User: The surface this minibinder covers lies along the N-terminal strand of RelE, an addiction module toxin from Bacillota, and takes in a neighbouring strand and parts of the nearby helices.

The target sequence is: MTRAFIQTAEFSRNWDRLGFDDEDLRLLELDIMKHPDKYPVMQGTGGLRKARVALENKGKSGGARVCYVDFVFAETVYLITVFGKKEKANLSKEERNNIKKVIEALKKSLGGE

The starting binder, 68 residues long, is: MPRREYTPEERAAIRRAGRELLRERGLVEISNARTDEQYVELFERFLRHNGPGARRRFAELYEAALRQ

A model of the two together, with the target as the first chain:
């Protein structure tokens, strides 16, 4: 089932900054569509998942983490943010709380109000 | 999105208005829309799930985009 993939501004900026291009994004989108449950939900986030993406092809090491949410009922994936493992070990408590708020706002809009 | 057949100019206006609506919501792009035709399809799906307020706002933005 084809999903719409929608980027936040933060994802877009960080994707470009890390040196990823449109082909890299297409491959990520295909991976998510093929394996919808591959990446587990992070507790306490309202549905956020983390996918690993390689950075070695970009002259960097440690890989990157793409944070996204998949609203199956709406056939839509939101690409929330991405970061390099060398930049950040994990999302902070504040970042997780803010992402939870974003996800809840998206859920409300997707309810067809 | 009342029309099935759009001109290339209309599809481009839909993409511009759609991106503006997304921007108003803190979003940027439907990233897996590789053509304007695919964008229209995926954006109509977005509107279906986002209620009448989104549809009304899109209509305003679309009319403005057609004048560009």
């Amino acid at each position: 089932m084809t999903r719409a993939f929608i980027q936040t501004a933060e994802f877009s900026r960080n994707w470009d900054r890390l040196g990823f291009d449109d082909e890299d994004l297409r491959l990520l989108e295909l991976d998510i569509m093929k394996h919808p449950d591959k990446y587990p939900v992070m507790q306490g986030t309202g549905g956020l998942r983390k996918a690993r993406v390689a950075l070695e092809n970009k002259g960097k090491s440690g890989g990157a983490r793409v944070c996204y949410v998949d609203f199956v009922f709406a056939e839509t994936v939101y690409l929330i943010t991405v970061f390099g493992k060398k930049e950040k070990a994990n999302l902070s408590k504040e970042e997780r709380n803010n992402i939870k708020k974003v996800i809840e706002a998206l859920k409300k809009s997707l309810g067809g109000e | 999105m009342p029309r099935r057949e759009y001109t290339p100019e209309e599809r481009a206006a839909i993409r511009r208005a759609g991106r503006e609506l997304l921007r108003e919501r803190g979003l940027v792009e439907i990233s897996n829309a590789r053509t304007d035709e695919q964008y229209v399809e995926l954006f109509e799906r977005f509107l279906r799930h986002n209620g009448p307020g989104a549809r009304r706002r899109f209509a305003e933005l679309y009319e403005a985009a057609l004048r560009q």

How do they fit together?

Advisor: A binder loop runs beside the target strand, making backbone hydrogen bonds with target F5 and Q7. Binder L22, L27, I30 and F46 gather around target I6, while the binder's second helix reaches target A74, E75 and S109. All the structures and changes in binding here come from computation, with nothing measured. Each mutant is built on and compared with the reference, the best design so far.

User: Binder I30 rests against target I6. What does I30L do?

Advisor: The predicted effect is negative, and the mutant has no reliably modelled pose. Leucine is just as hydrophobic but branches farther from the backbone, so shape may matter here. The starting design remains the reference.

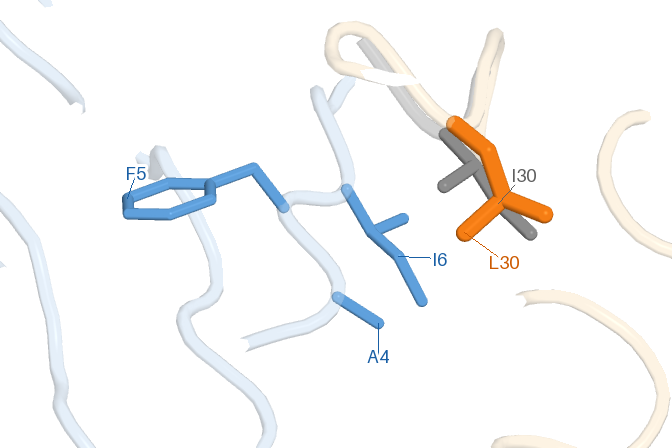
I30L is shown near target A4, F5 and I6, with the old side chain gray, the new one orange and target residues blue. Throughout, dashed lines are the polar contacts of just the one model drawn; the text counts only contacts that most of the models share.

User: What about P2S/E29D? Binder P2 has no lasting target contact, and binder E29 makes a backbone hydrogen bond with target Q7.

Advisor: Together they have a positive predicted effect, and this mutant becomes the reference. S2 also stays clear of the target. D29 only grazes target F5, I6 and Q7, while binder V28 now packs against Q7. These contacts don't explain the gain, and neither swap can be credited alone.

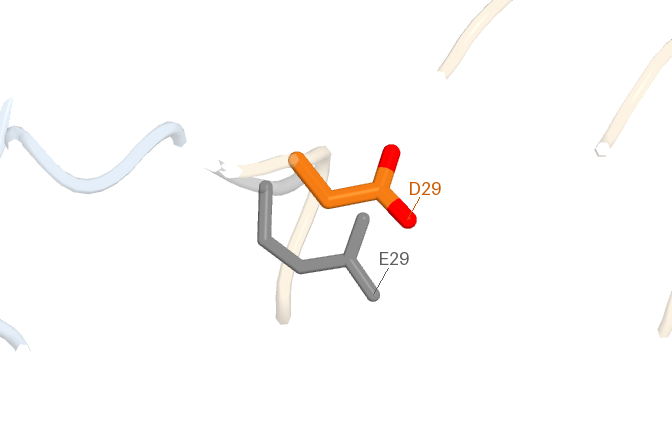
E29D is shown, with no target residue near enough to draw.

User: Binder F43, in the second helix, makes no consistent contact with the target. How does F43M fare?

Advisor: Its predicted effect is positive, so M43 joins the reference. Methionine makes no regular target contact either. A flexible side chain might settle better within the binder, but the interface offers no explanation.

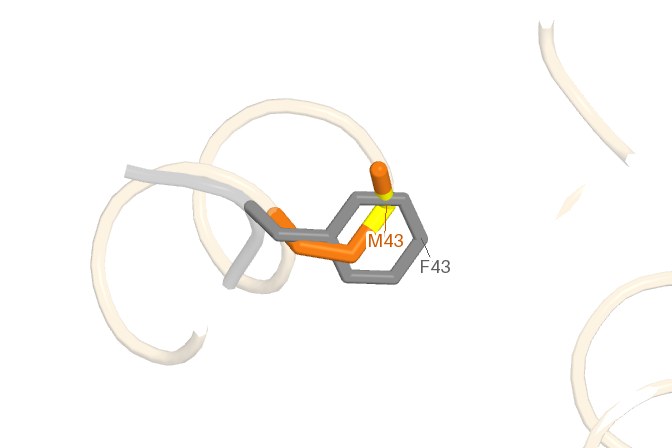
F43M is shown, with no target residue within drawing range.

User: Binder V28 has a backbone hydrogen bond to target Q7 and leans on Q7 and A9. And V28N?

Advisor: Here the predicted effect is negative. Asparagine keeps the backbone bond and adds a hydrogen bond to target S12, but gives up the packing. An exposed polar bond competes with water and may not repay that loss. V28 stays.

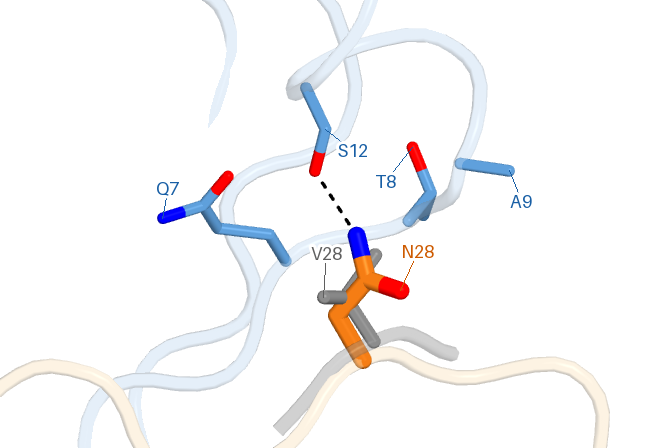
V28N is shown beside target Q7, T8, A9 and S12.

User: Binder N50 hydrogen-bonds to target S109. What happens with N50L?

Advisor: The swap has a positive predicted effect and is carried forward. L50 only brushes target S109 and L110, but binder F46 now packs against target T76 and L110, and binder L22 against target I6. Leucine favors helices more than asparagine does, and it may help the second helix settle on this partly hydrophobic patch.

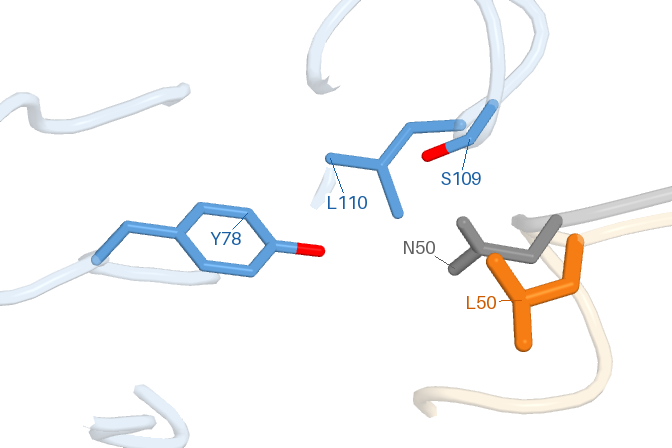
N50L is shown with target Y78, S109 and L110.

User: Next door, binder H49 lies against target A74 and L110. Does H49M change anything?

Advisor: The predicted effect is neutral, so the reference keeps H49. Methionine holds both contacts and adds packing on target F73 and a backbone hydrogen bond to target G112, while binder S31 stops packing on target Q7. A wider reach evidently need not improve a design.

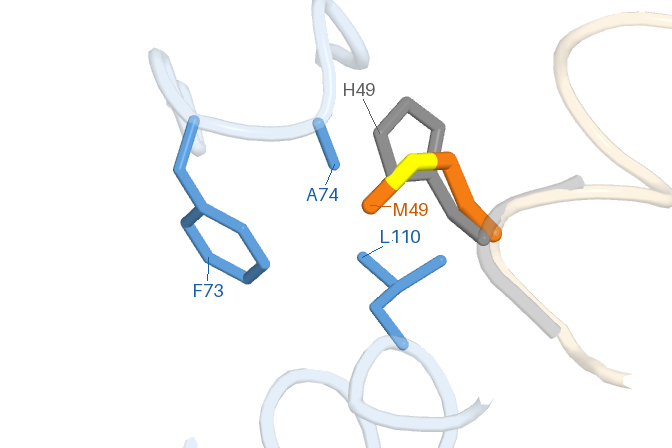
H49M is shown next to target F73, A74 and L110.

User: Binder L50 touches target S109 and L110 only lightly. What about L50A?

Advisor: Negative is the predicted effect, and L50 stays. Alanine just grazes target L110, and the packing of binder F46 on target T76 and binder S31 on target Q7 is lost. Since alanine also favors helices, leucine's bulk probably matters, perhaps by supporting its neighbours.

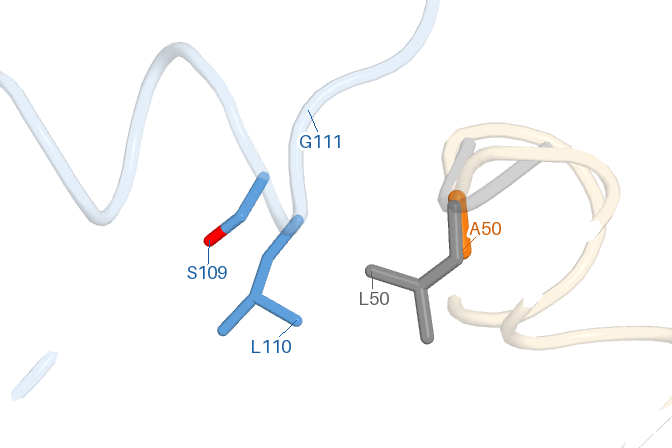
L50A is shown near target S109, L110 and G111.

User: Binder F46 sits against target I6, T76 and L110. How does F46W compare?

Advisor: It comes out about level in the predictions, and F46 is retained. Tryptophan still meets target I6 and hydrogen-bonds to target Y78, but no longer packs on T76 or L110. The new bond may roughly offset the lost packing.

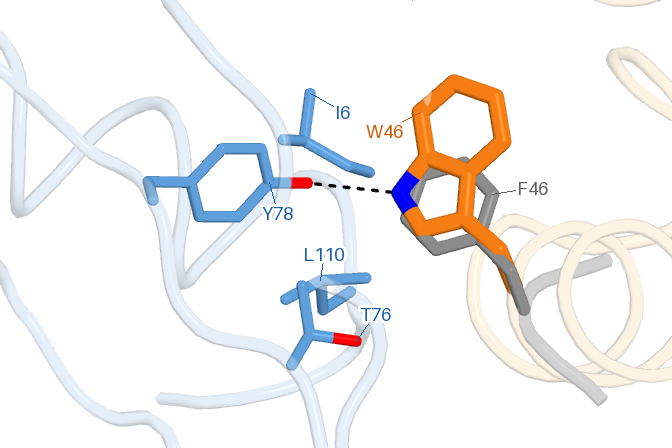
F46W is shown among target I6, T76, Y78 and L110.

User: Take V28Y/L42Q. Binder V28 packs on target Q7 and bonds to its backbone, and binder L42 rests on target A4.

Advisor: For this pair the predicted effect is negative, leaving the reference unchanged. Y28 keeps the backbone bond and spreads over target Q7, T8, A9 and S12, and Q42 still meets A4. However, binder L27 loses target T8 and binder I30 loses target I6. The large ring may displace the loop, or glutamine may suit A4 less well than leucine; the two can't be separated.

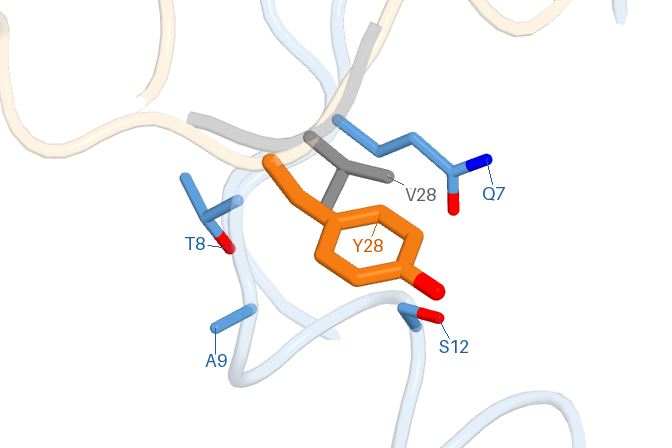
V28Y is shown alongside target Q7, T8, A9 and S12.

User: And D29M/H49L? Binder D29 skims target F5, I6 and Q7, while binder H49 contacts target A74 and L110.

Advisor: Their combined predicted effect is negative, so neither is kept. M29 packs on target Q7 and bonds to its backbone, and L49 retains histidine's contacts. Meanwhile, binder L22 and I30 both come off target I6. Uncovering that hydrophobic side chain could be the cost, though which swap causes it is unclear.

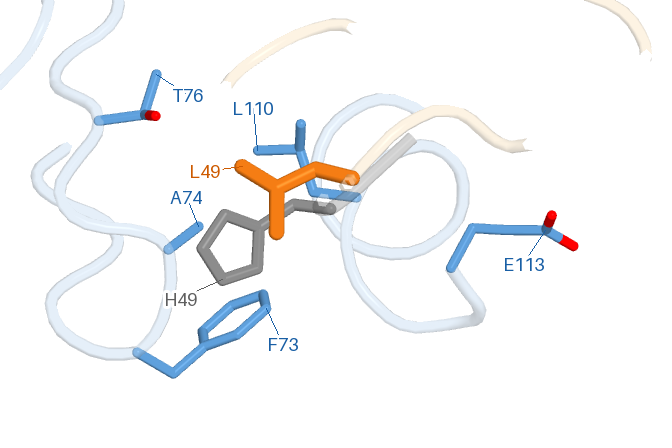
H49L is shown with target F73, A74, T76, L110 and E113.

User: Binder S31 hydrogen-bonds to the backbone of target F5 and to target E29, and packs on Q7. Binder N32 bonds to the backbone of target R3 and F5, and packs on F5. What does S31F/N32D do?

Advisor: The predicted effect is strongly negative, and the binder takes a different pose. F31 lies on target I6, D32 scarcely reaches target A9 and R13, and the original hydrogen bonds at both positions are gone. Phenylalanine lacks serine's hydroxyl and aspartate lacks asparagine's donor group, so the loop probably loses what aligns it with the strand. Both swaps are dropped.

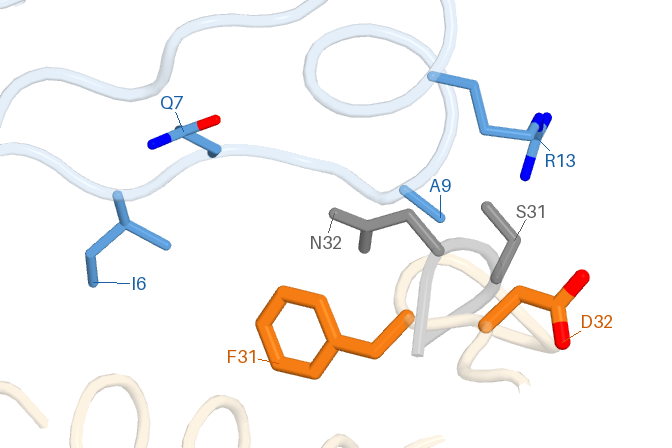
S31F/N32D is shown near target I6, Q7, A9 and R13, with the old binder laid onto the new pose.

User: Binder L27 nestles against target I6, T8 and Y78, and binder M43 has no regular target contact. What of L27F/M43F?

Advisor: Overall the predicted effect is neutral, and the reference stands. F27 keeps leucine's contacts and extends to target L106, binder I30 loses target I6, and F43 remains off the interface. The ring seems to fit, but because M43F undoes an earlier gain, the effect of L27F alone is uncertain.

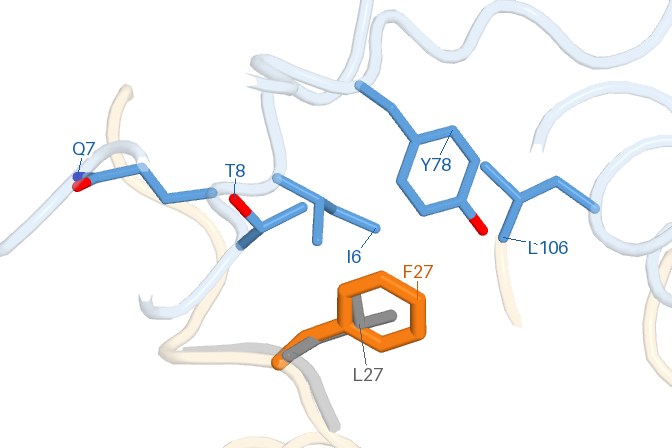
L27F is shown with target I6, Q7, T8, Y78 and L106.

User: Binder R45 packs on target E75, forms a salt bridge with it, and hydrogen-bonds to the backbone of target T2 and E75. How about R45H?

Advisor: This gives a negative predicted effect, so R45 stays. Histidine merely packs on target T2, as binder L42 now does too. Shorter and mostly uncharged, it probably cannot replace arginine's salt bridge and hydrogen bonds.

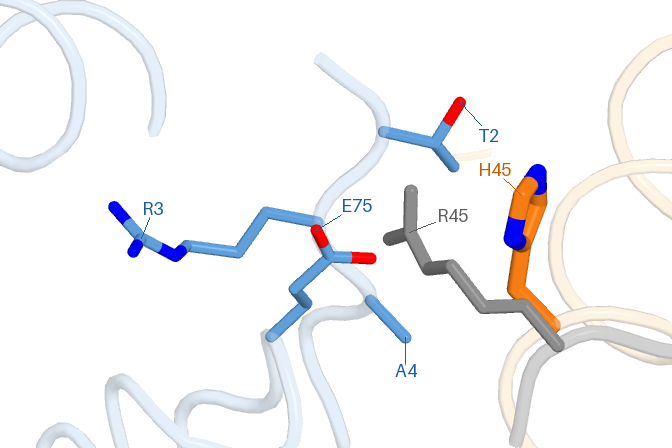
R45H is shown beside target T2, R3, A4 and E75.

User: What about S31M by itself, at the binder serine that bonds to target F5 and E29 and touches Q7?

Advisor: The effect is predicted to be negative, and serine is kept. Methionine preserves the bond between the backbones at target F5 and the packing on Q7, but loses the side-chain hydrogen bonds to F5's backbone and target E29. That points to the hydroxyl as the useful feature, consistent with S31F/N32D.

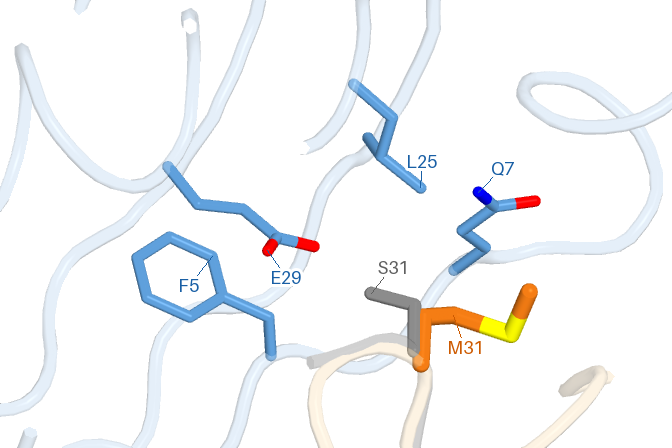
S31M is shown with target F5, Q7, L25 and E29.

User: Back at binder L27, against target I6, T8 and Y78, what does L27I do?

Advisor: A large negative effect is predicted, with no trustworthy pose from which to read contacts. Isoleucine branches right beside the backbone, which may distort the loop or fit this site poorly. L27 remains.

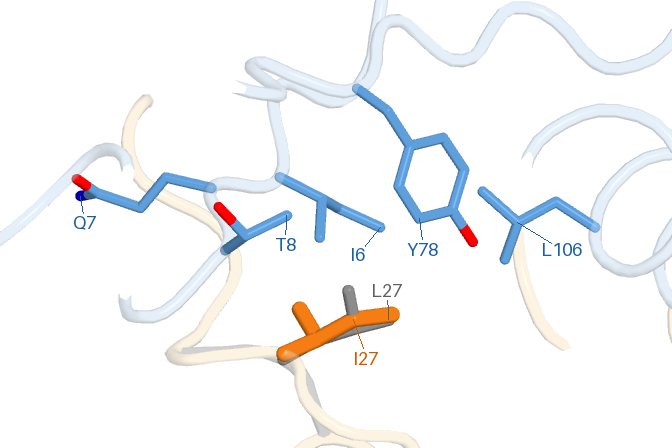
L27I is shown near target I6, Q7, T8, Y78 and L106.

User: And L27V, replacing the same leucine on target I6, T8 and Y78?

Advisor: Its predicted effect is also strongly negative, so the reference is unchanged. Valine reaches target I6 and Y78 but misses T8. It shares isoleucine's early branch, whereas leucine and phenylalanine branch farther out, which suggests that this site selects for shape as well as hydrophobicity.

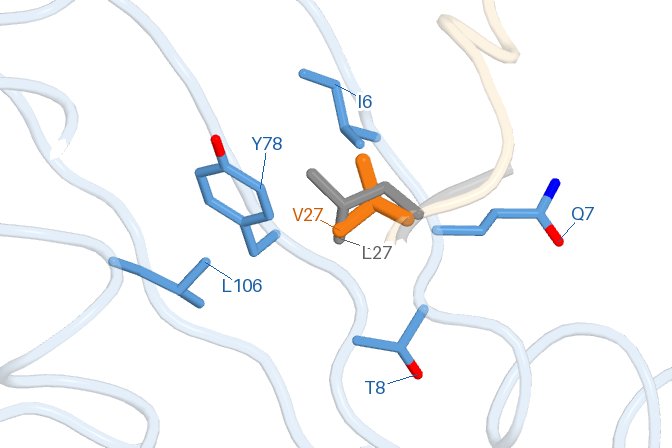
L27V is shown among target I6, Q7, T8, Y78 and L106.

User: What does I30K do to the binder isoleucine resting on target I6?

Advisor: The predicted effect is negative by a wide margin, and no dependable pose emerges. A charge beside target I6 is probably costly, and lysine, like leucine, lacks isoleucine's branch near the backbone. I30 is retained.

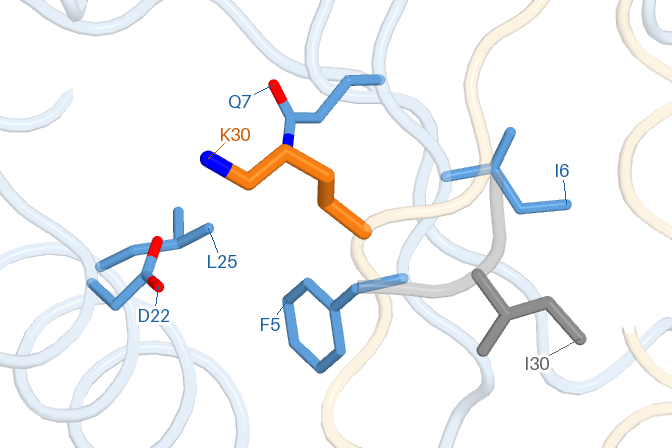
I30K is shown near target F5, I6, Q7, D22 and L25, with the mutant laid onto the earlier design's pose.

User: How does H49R fare, where the binder histidine meets target A74 and L110?

Advisor: The predicted effect is essentially nil, and H49 stays. Arginine keeps those contacts, packs on target F73 and hydrogen-bonds to its backbone, while binder S31 loses its packing on target Q7 and binder F46 on target T76. As with methionine, gains and losses may cancel.

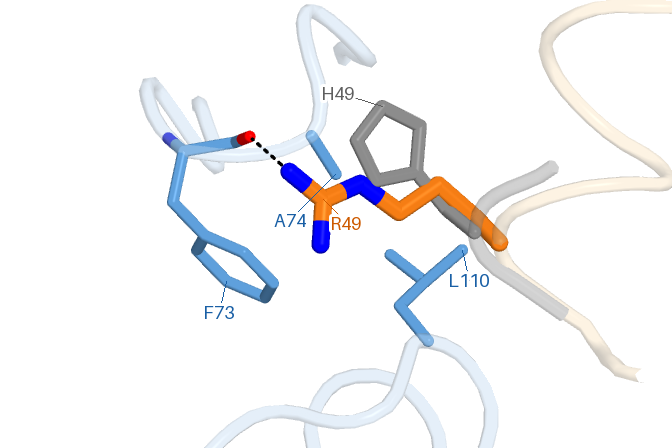
H49R is shown next to target F73, A74 and L110.

User: Which design comes out best overall?

Advisor: The one carrying P2S/E29D/F43M/N50L. Its predicted binding is far better than that of the starting design, and its interface is modelled with confidence.

Its sequence is: MSRREYTPEERAAIRRAGRELLRERGLVDISNARTDEQYVELMERFLRHLGPGARRRFAELYEAALRQ

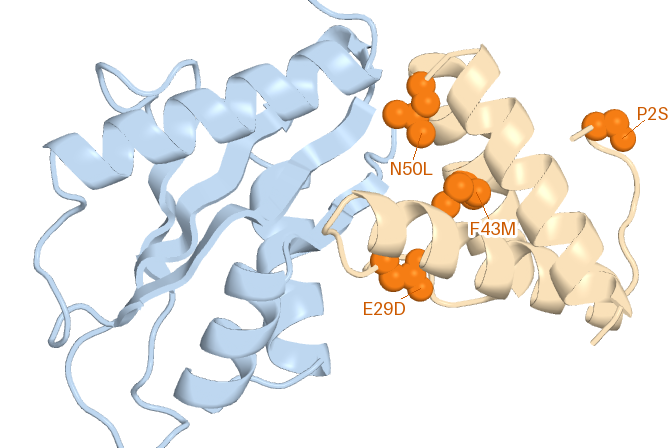
The whole final complex is shown with the target pale blue, the binder pale orange and side chains that differ from the start as orange spheres.

User: So what does this target want from a binder?

Advisor: The predictions favor a loop paired with the target's N-terminal strand, with binder L22, L27, I30 and F46 forming a hydrophobic cover over target I6. Binder position 27 suits leucine, and perhaps phenylalanine, while 30 suits isoleucine and 28 valine. Binder S31 and N32 supply small polar side chains that bond to the target backbone, and R45 supplies a long, positive one for target E75.

Along the second helix, the predictions favor an aromatic at binder position 46, methionine at 43 and leucine at 50, while 49 accepts histidine, methionine or arginine. They argue against isoleucine or valine at 27, leucine or lysine at 30, asparagine at 28, bulky nonpolar side chains at 31, histidine at 45 and alanine at 50. Extra contacts alone bring no assured gain in predicted binding, especially when they come at the expense of the packing around target I6.